# Fitting a nanobody to a NIPSNAP protein

The surface this nanobody covers, on a NIPSNAP domain-containing protein from Chloroflexota, spans strands, a helix and a neighboring loop. It mixes greasy side chains with charged ones and exposed backbone.

Target: MFLIRRSFKIQQGKAREAAEIITQIGRGYESLDQRRPVRVYLSGTTVPGPADTVYMEWTEEALMSAYREGNEAPDWLLDLFGKLEKIQISTEIEFFEMYSGQ

Starting nanobody: QVQLVESGGGSVQAGGSLRLSCAASGSISSLDLMGWFRQAPGKEREGVAALYVSNGFPYYADSVKGRFTVSLDNAKNTVYLQMNSLKPEDTALYYCAAIKNGDLVGFSKKRIDYWGQGTQVTVSA

Co-folded model of the target and the binder:
């Protein structure tokens, strides 16, 4: 089992707007059966952490290739990414193997 | 605006090696994924290799695994494609591509924000 975390650095003051868009993207991926349940996090306002940063996390049983067949996003999902791009500064991705030593 | 400039294409005999380069300029800090597509005569454009700019984690098409290596030089904002053990079926026009907002769903043609002009690779028997 793997945890995938995507981090979005957002224009100052826009983190909640970005979180709403990122949540819609996550729900979109869930509705397409392309991701397991998505969680969205903020930090740097009510809790310590990097300011103007939004996180999206999900889990997968296997890490799949970016080139896998049938990997086309529909236009409504691409439109959500287009909205996010207007307020996003950068994005990063991290992969974690979930530890099961118990 | 991002501009992608490819170099390193050419002709080589089967079993040979080539190294392609893709230099990115402009607003490059916004890029999420960079990579390579290719199009052989009479074929659809297909993905070859890609990486996340933030961490260098690579992806490969099955047909090139173990023979091709994609890598990033962050200081030069340049992505390389090292092609070893070349075969005639690798003959194609190779395109550099970049996305501002990629994900694990796909490095698809609809999501490519920037294309290079392409560089020809020809592998003779």
């Amino acid at each position: 089992m793997f945890l995938i975390r995507r981090s979005f650095k957002i224009q100052q003051g826009k983190a909640r707007e970005a979180a709403e868009i990122i949540t819609q993207i996550g729900r979109g991926y869930e509705s397409l059966d392309q991701r397991r349940p998505v969680r969205v996090y903020l930090s740097g306002t009510t809790v310590p952490g990097p300011a103007d940063t939004v996180y999206m996390e999900w889990t997968e049983e296997a890490l799949m290739s970016a080139y896998r067949e049938g990997n086309e996003a529909p236009d409504w999902l691409l439109d959500l990414f287009g909205k996010l791009e207007k307020i996003q500064i950068s994005t990063e991705i991290e992969f974690f193997e979930m530890y099961s030593g118990q | 605006q991002v501009q992608l400039v490819e170099s390193g294409g050419g002709s080589v005999q089967a079993g040979g090696s080539l190294r392609l380069s893709c230099a990115a300029s402009g607003s490059i800090s916004s890029l999420d994924l960079m990579g390579w597509f290719r199009q052989a005569p009479g074929k659809e454009r297909e993905g070859v290799a890609a990486l996340y700019v933030s961490n260098g984690f690579p992806y490969y098409a099955d047909s090139v695994k173990g023979r091709f290596t994609v890598s990033l030089d962050n200081a030069k904002n340049t992505v390389y494609l090292q092609m070893n053990s070349l075969k005639p079926e690798d003959t194609a026009l190779y395109y550099c591509a970049a996305i501002k907002n990629g994900d694990l769903v796909g490095f698809s043609k609809k999501r490519i924000d920037y294309w290079g002009q392409g560089t020809q690779v020809t592998v003779s028997a």

All structures and binding changes here are computed, not measured. Numbering runs sequentially along each chain, without an antibody scheme. Mutations are always in the binder, mostly in its binding loops (CDR1 to CDR3), and the residues they contact are the target's.

## Mutant 1

Serine 54 to glycine, asparagine 55 to glutamine and phenylalanine 57 to valine in CDR2: likely a far poorer binder than the start. The originals touch Glu92, the Ile93 backbone and Phe95, respectively. Disturbing this row may loosen the hold on the strand, though the mutant cannot be placed reliably.

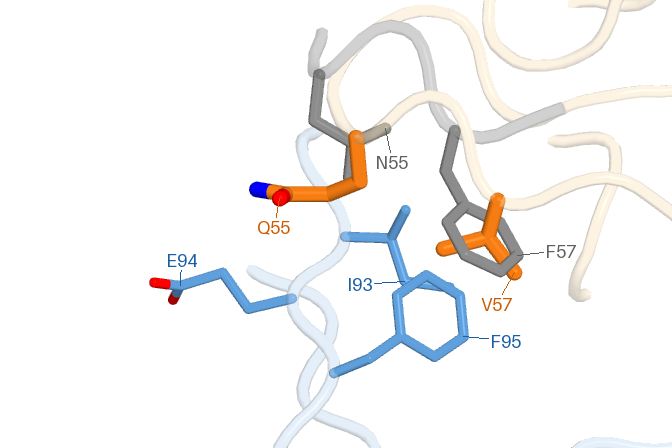
Gln55 and Val57 near target Ile93 and Phe95, with old side chains gray, new ones orange and the target blue. These views use one predicted model apiece and draw its polar contacts as dashes; the text counts only contacts that most of the models share.

## Mutant 2

Next come lysine 100 to arginine and glycine 106 to arginine in CDR3. Predicted call: enhanced binding. Arg100 keeps the Glu85 salt bridge and adds a backbone hydrogen bond to Gln88. Where glycine offered little, Arg106 hydrogen-bonds to Asn71 and rests against Glu72. These gains seem to outweigh a lost backbone bond between binder Phe107 and target Ala66. This becomes the running best.

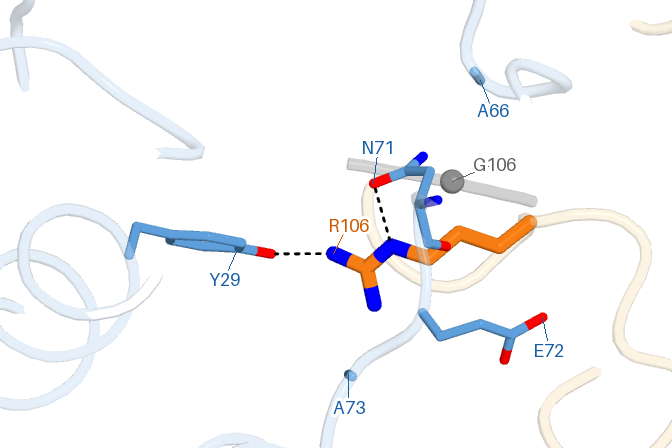
Glycine 106 to arginine beside target Asn71 and Glu72.

## Mutant 3

Predicted affinity with aspartate 32 to tyrosine, tyrosine 52 to leucine and tyrosine 59 to methionine drops sharply. The changes remove a salt bridge to Arg6 and the rings covering Ile93, Phe95 and the Ser65 to Tyr67 loop. No dependable structure shows which loss matters.

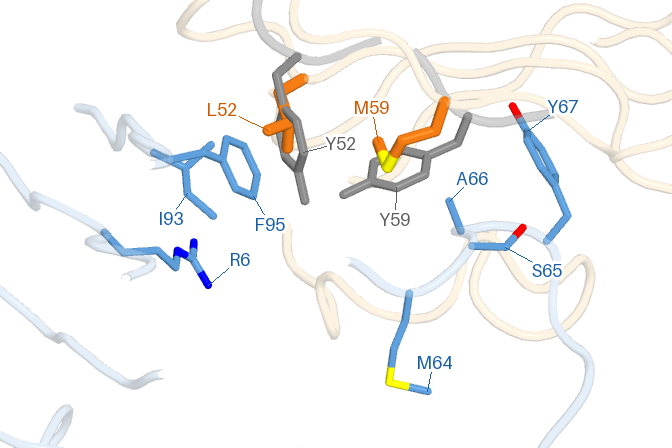
Met59 and Leu52 near target Tyr67, Ile93 and Phe95.

## Mutant 4

When tyrosine 59 to leucine and asparagine 101 to aspartate are introduced, the modelled complex is much weaker. Binder Asn101 lies against Phe81 and hydrogen-bonds to Glu85 and Gln88. Aspartate's side chain cannot donate hydrogen bonds and may repel Glu85, although its placement is uncertain.

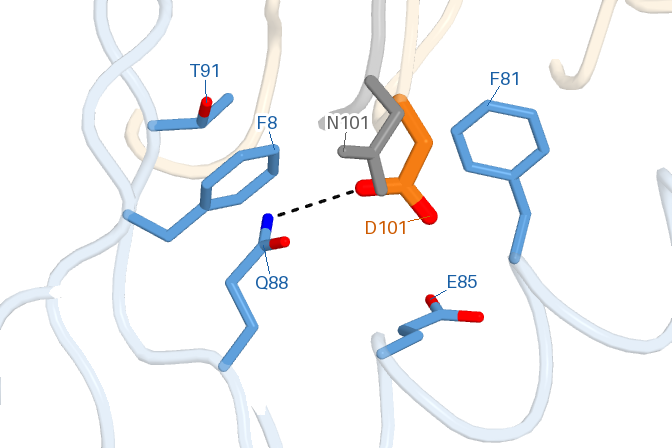
Asparagine 101 to aspartate near target Phe81, Glu85 and Gln88.

## Mutant 5

Asparagine 55 to glycine and phenylalanine 107 to valine: likely a far poorer binder than the running best. No clear pose emerges, but the smaller residues presumably give up the bond to Ile93's backbone and the packing against Tyr67.

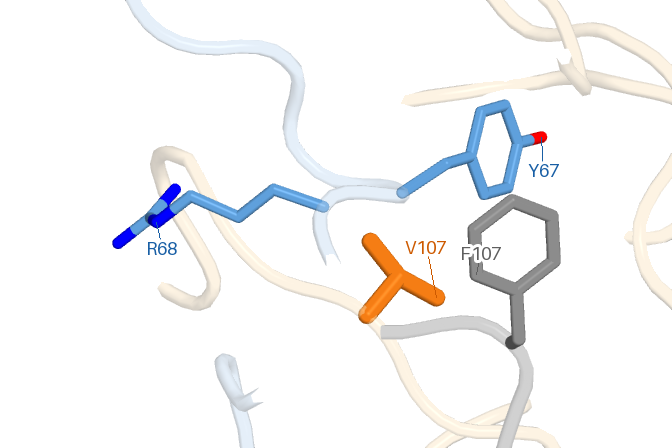
Phenylalanine 107 to valine near target Tyr67, overlaid on the earlier pose.

## Mutant 6

Now for aspartate 32 to glutamate, isoleucine 99 to threonine and arginine 106 to glycine. Predicted call: greatly reduced binding. Glu32 preserves the old contacts, and position 99 has no steady partner. Gly106 largely lets go of Asn71 and Glu72, while binder Arg100 loses its bond to Gln88 and binder Asp103 its salt bridge to Arg35, suggesting a looser CDR3.

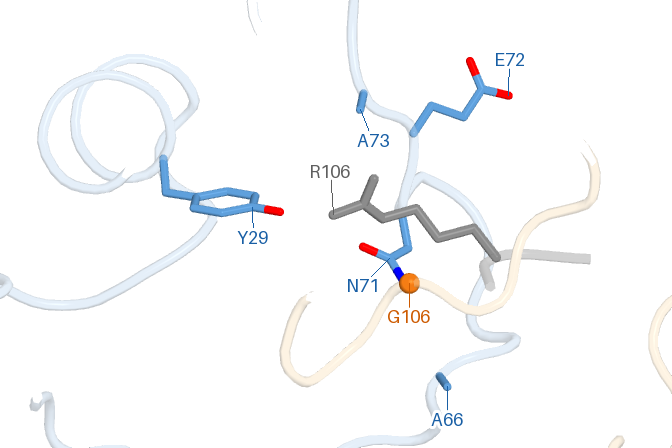
Arginine 106 to glycine beside target Asn71 and Glu72.

## Mutant 7

Predicted affinity with asparagine 55 to arginine and aspartate 103 to tyrosine falls steeply. Arg55 trades the Ile93 backbone bond for a salt bridge to Glu94. Tyr103 leans on Arg6 and Trp58 but forfeits salt bridges to Arg6 and Arg35. The new contacts apparently cannot replace the old.

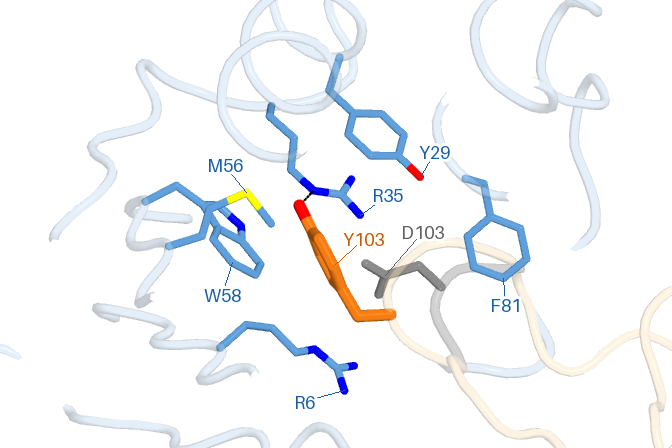
Aspartate 103 to tyrosine among target Arg6, Arg35 and Trp58.

## Mutant 8

When aspartate 32 to tyrosine, tyrosine 59 to glutamine and leucine 104 to tryptophan are introduced, the predicted complex is tighter. In CDR1, Tyr32 swaps the Arg6 salt bridge for a hydrogen bond and spreads across Thr91, Glu92 and Ile93. Gln59 bonds to Ala66's backbone, and position 104 shifts from Phe81 to Ala73. Broader strand coverage may help, but no mutation can be credited alone. All three carry forward.

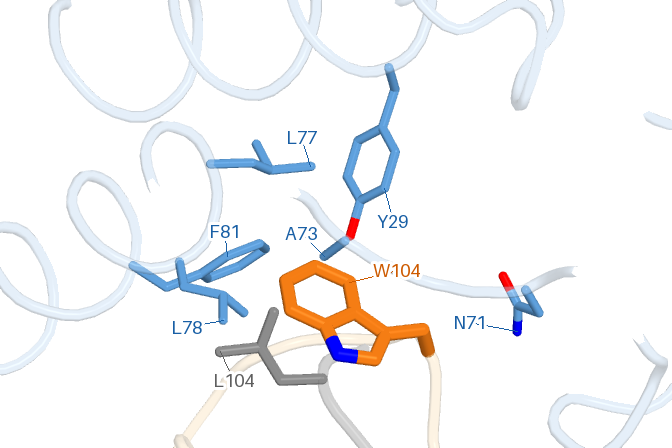
Leucine 104 to tryptophan near target Ala73 and Phe81, with the old binder overlaid on the new pose.

## Mutant 9

Serine 30 to alanine, tyrosine 52 to aspartate and serine 108 to alanine: likely a much poorer binder than the running best. The serines only graze the target, whereas Tyr52 covers Ile93 and Phe95. A charge on that greasy patch is the natural suspect, though the pose is unresolved.

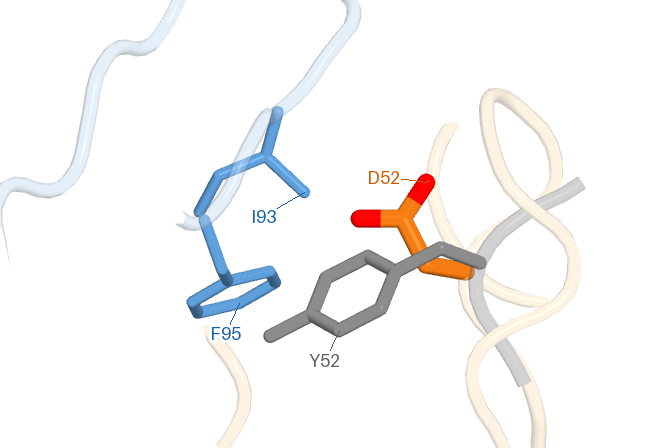
Tyrosine 52 to aspartate beside target Ile93 and Phe95.

## Mutant 10

Next are tyrosine 52 to valine and glycine 102 to asparagine. Predicted call: strongly reduced binding. Valine offers Ile93 and Phe95 less surface, and asparagine might crowd the spot where Gly102's backbone bonds to Arg6. There is no trustworthy structure to check either idea.

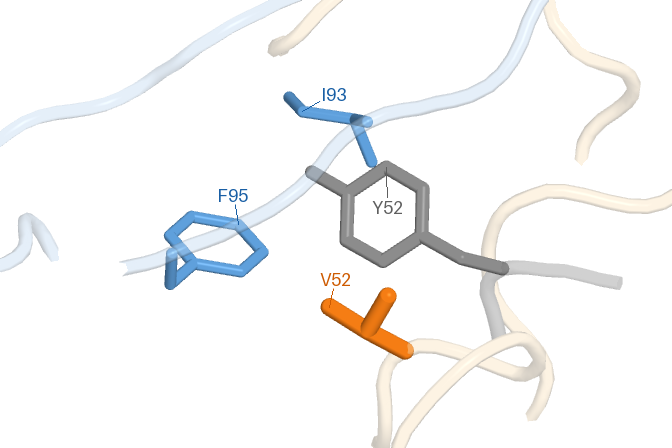
Tyrosine 52 to valine beside target Ile93 and Phe95.

## Mutant 11

Predicted affinity with serine 29 to threonine, asparagine 101 to aspartate and aspartate 103 to serine plunges. Binder Ser29 is peripheral, but Asn101 bonds to Gln88 and the Phe81 backbone, and Asp103 to target Tyr29 and Arg35. Moving the negative charge plausibly upsets this network, though the new arrangement is uncertain.

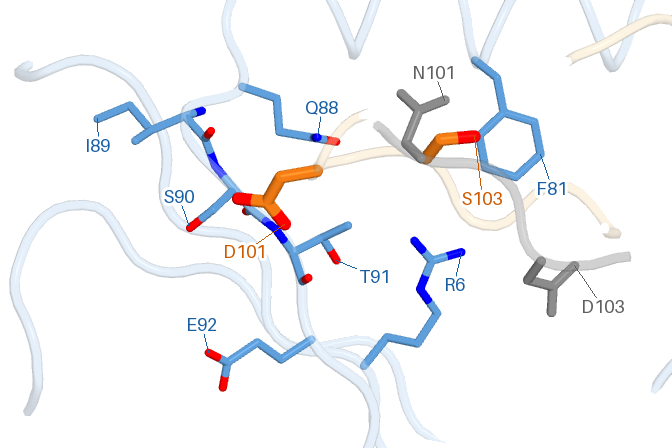
Asp101 and Ser103 near target Arg6, Phe81 and Gln88, overlaid on the earlier pose.

## Mutant 12

When aspartate 103 to serine, phenylalanine 107 to isoleucine and arginine 111 to leucine are introduced, the modelled complex is far weaker. Ser103 still hydrogen-bonds to Arg35, Ile107 meets Ala66 and Tyr67, and Leu111 stays on Leu78. However, the old side chains' salt bridges to Arg35 and Glu85 vanish, as does binder Asn101's bond to Phe81. Extra packing seems poor compensation.

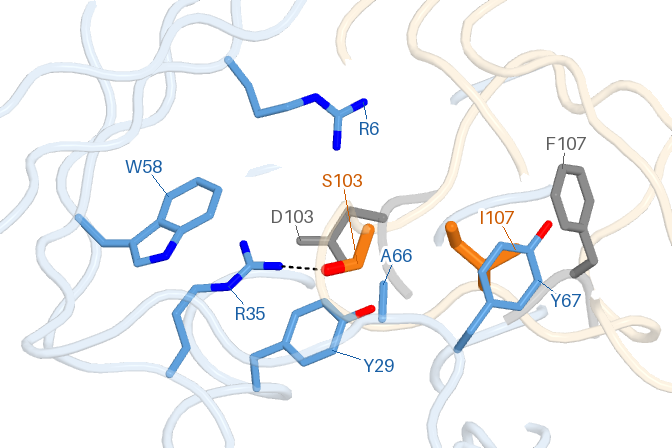
Ser103 and Ile107 near target Arg35, Ala66 and Tyr67.

## Mutant 13

Tyrosine 52 to valine and arginine 106 to threonine: likely a far poorer binder than the running best. Val52 reaches Ile93 but not Phe95, and Thr106 leaves Asn71 and Glu72. Binder Lys110 also loses its salt bridge to Asp75, so the disruption appears to spread.

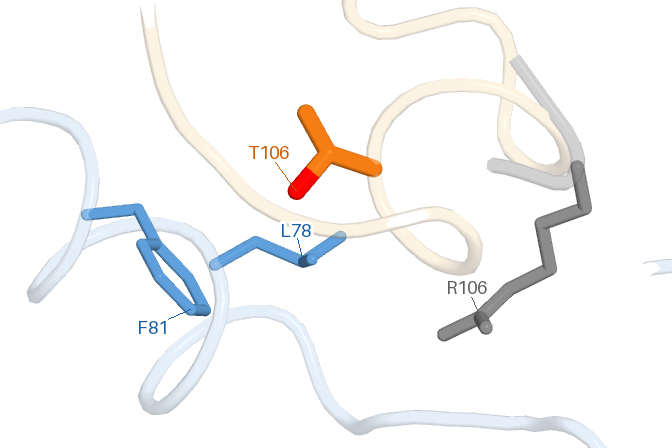
Arginine 106 to threonine near target Leu78 and Phe81, with the old binder overlaid on the new pose.

## Mutant 14

Consider tyrosine 52 to leucine, serine 54 to asparagine and glycine 102 to proline. Predicted call: greatly reduced binding. The ring over Ile93 and Phe95 goes, the side chain beside Glu92 grows, and proline constrains backbone that bonds to Arg6. Without a reliable pose, any could be responsible.

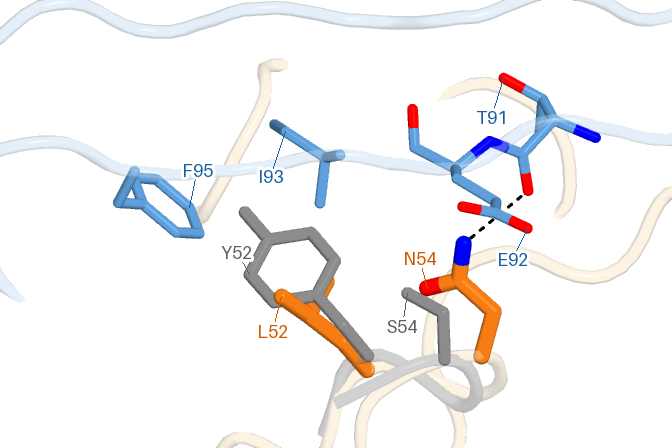
Leu52 and Asn54 near target Glu92, Ile93 and Phe95.

## Mutant 15

Predicted affinity with arginine 100 to leucine, tryptophan 104 to leucine and aspartate 113 to asparagine goes up. Leu100 gives up the Glu85 salt bridge but still lies against that residue. Asn113 replaces a negative charge near Glu85 with a hydrogen bond, plausibly easing repulsion. Leu104 settles on Ala66 and Tyr67, its backbone bonding to Asn71. Together they make the new running best.

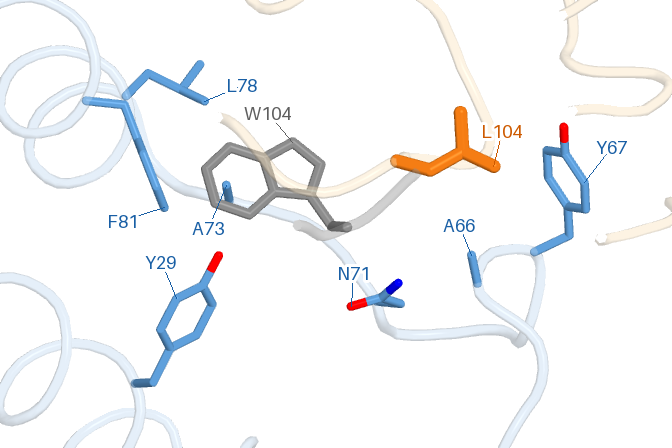
Tryptophan 104 to leucine near target Ala66, Tyr67 and Asn71.

## Mutant 16

When phenylalanine 57 to isoleucine, glutamine 59 to tyrosine and asparagine 101 to aspartate are introduced, the predicted complex is much weaker. Phe57 only brushes Phe95, so the amides bonding to Ala66, Phe81 and Gln88 seem the greater loss. The new contacts cannot be assigned.

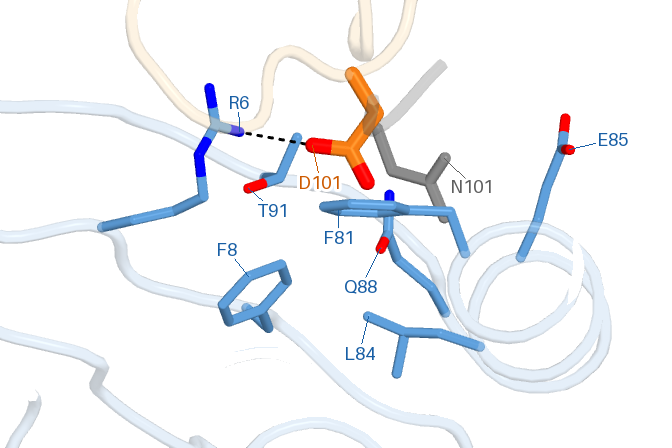
Asparagine 101 to aspartate among target Phe81, Glu85 and Gln88.

## Mutant 17

Alanine 50 to tyrosine, asparagine 101 to tyrosine and arginine 106 to asparagine: likely a much poorer binder than the running best. Ala50 and Arg106 both lie by Tyr67, while Asn101 nestles against Phe81 and Gln88. The added rings may not fit, though no convincing pose confirms it.

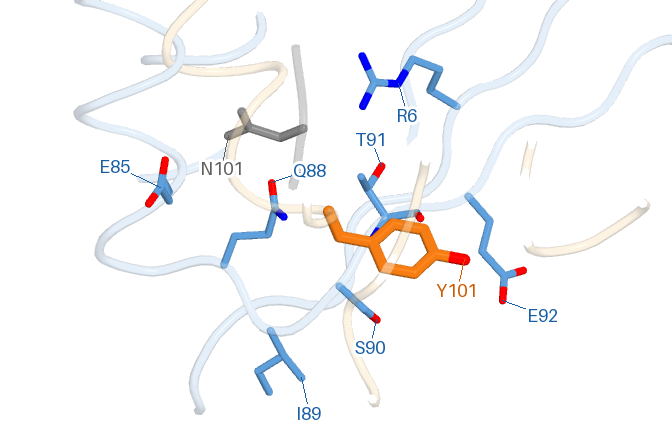
Asparagine 101 to tyrosine near target Arg6 and Gln88, overlaid on the earlier pose.

## Mutant 18

Take tyrosine 32 to leucine, tyrosine 52 to tryptophan and leucine 104 to asparagine. Predicted call: sharply reduced binding. Leu32 lacks a hydroxyl for Arg6, Trp52 may be too bulky for Ile93 and Phe95, and Asn104 offers Tyr67 less greasy surface. The geometry remains unsettled.

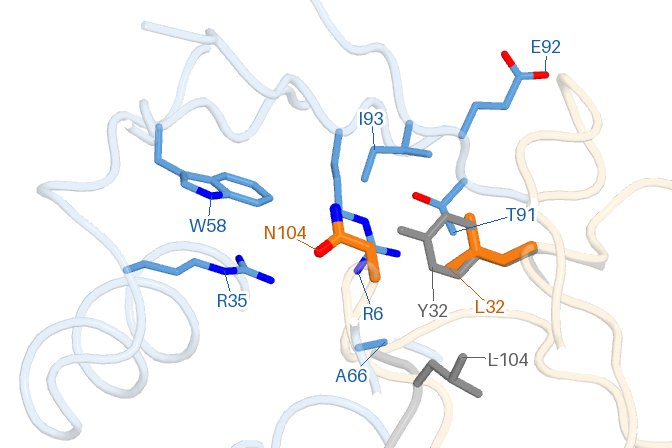
Asn104 and Leu32 near target Arg6, Ala66 and Thr91, overlaid on the earlier pose.

## Mutant 19

Predicted affinity with tyrosine 32 to glutamate, glutamine 59 to tyrosine and asparagine 113 to aspartate falls steeply. The mutant sheds the ring on the strand and the amide bonded to Ala66, and probably revives repulsion with Glu85. Its binding mode is unclear.

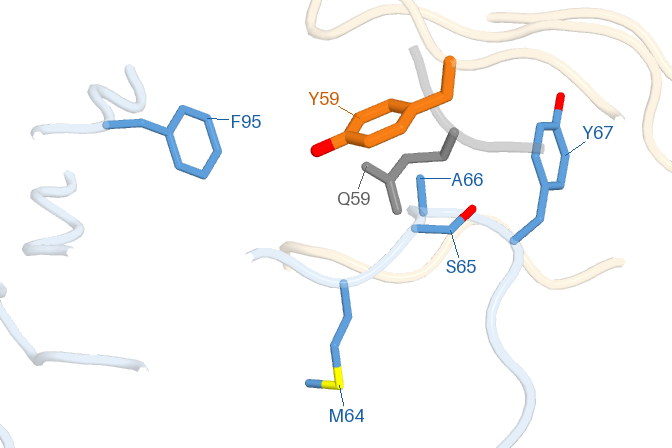
Glutamine 59 to tyrosine beside target Ala66 and Tyr67.

## What this target wants

Mutant 15 is the overall best, predicted to bind far better than the start, with a confidently modelled interface. It carries Tyr32, Gln59, Leu100, Arg106 and Asn113, with position 104 back at leucine.

Final nanobody: QVQLVESGGGSVQAGGSLRLSCAASGSISSLYLMGWFRQAPGKEREGVAALYVSNGFPQYADSVKGRFTVSLDNAKNTVYLQMNSLKPEDTALYYCAAILNGDLVRFSKKRINYWGQGTQVTVSA

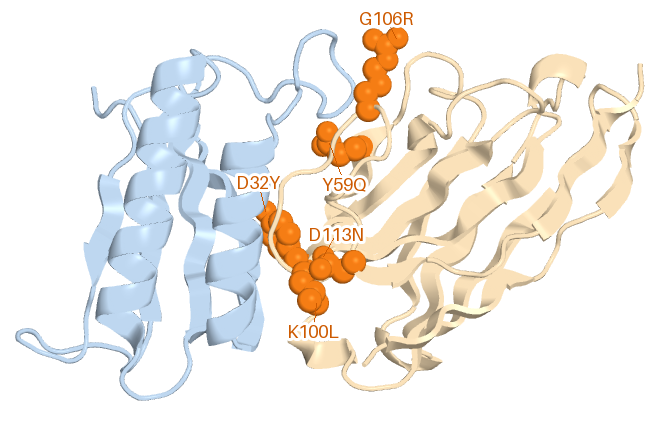
The final complex, with the target pale blue, the binder pale orange and side chains changed from the start as orange spheres.

Because mutations come in groups, individual preferences are inferences. Over the target's Thr91 to Phe95 stretch, the predictions favor tyrosines at binder positions 32 and 52, with Asn55 bonding to the backbone. At the target's Ala66 and Tyr67, they favor an amide at binder position 59 and packing from Leu104 and Arg106.

In CDR3, they favor Asp103 facing target Arg6 and Arg35, and neutral Leu100, Asn101 and Asn113 around target Phe81, Glu85 and Gln88. The binder's long, basic Lys110 and Arg111 lie along the helix at target Asp75 and Leu78.

The predictions argue against replacing binder Tyr52, Asn55 or Asn101, removing the charge at 103, adding a side chain at Gly102, or placing an acid beside target Glu85.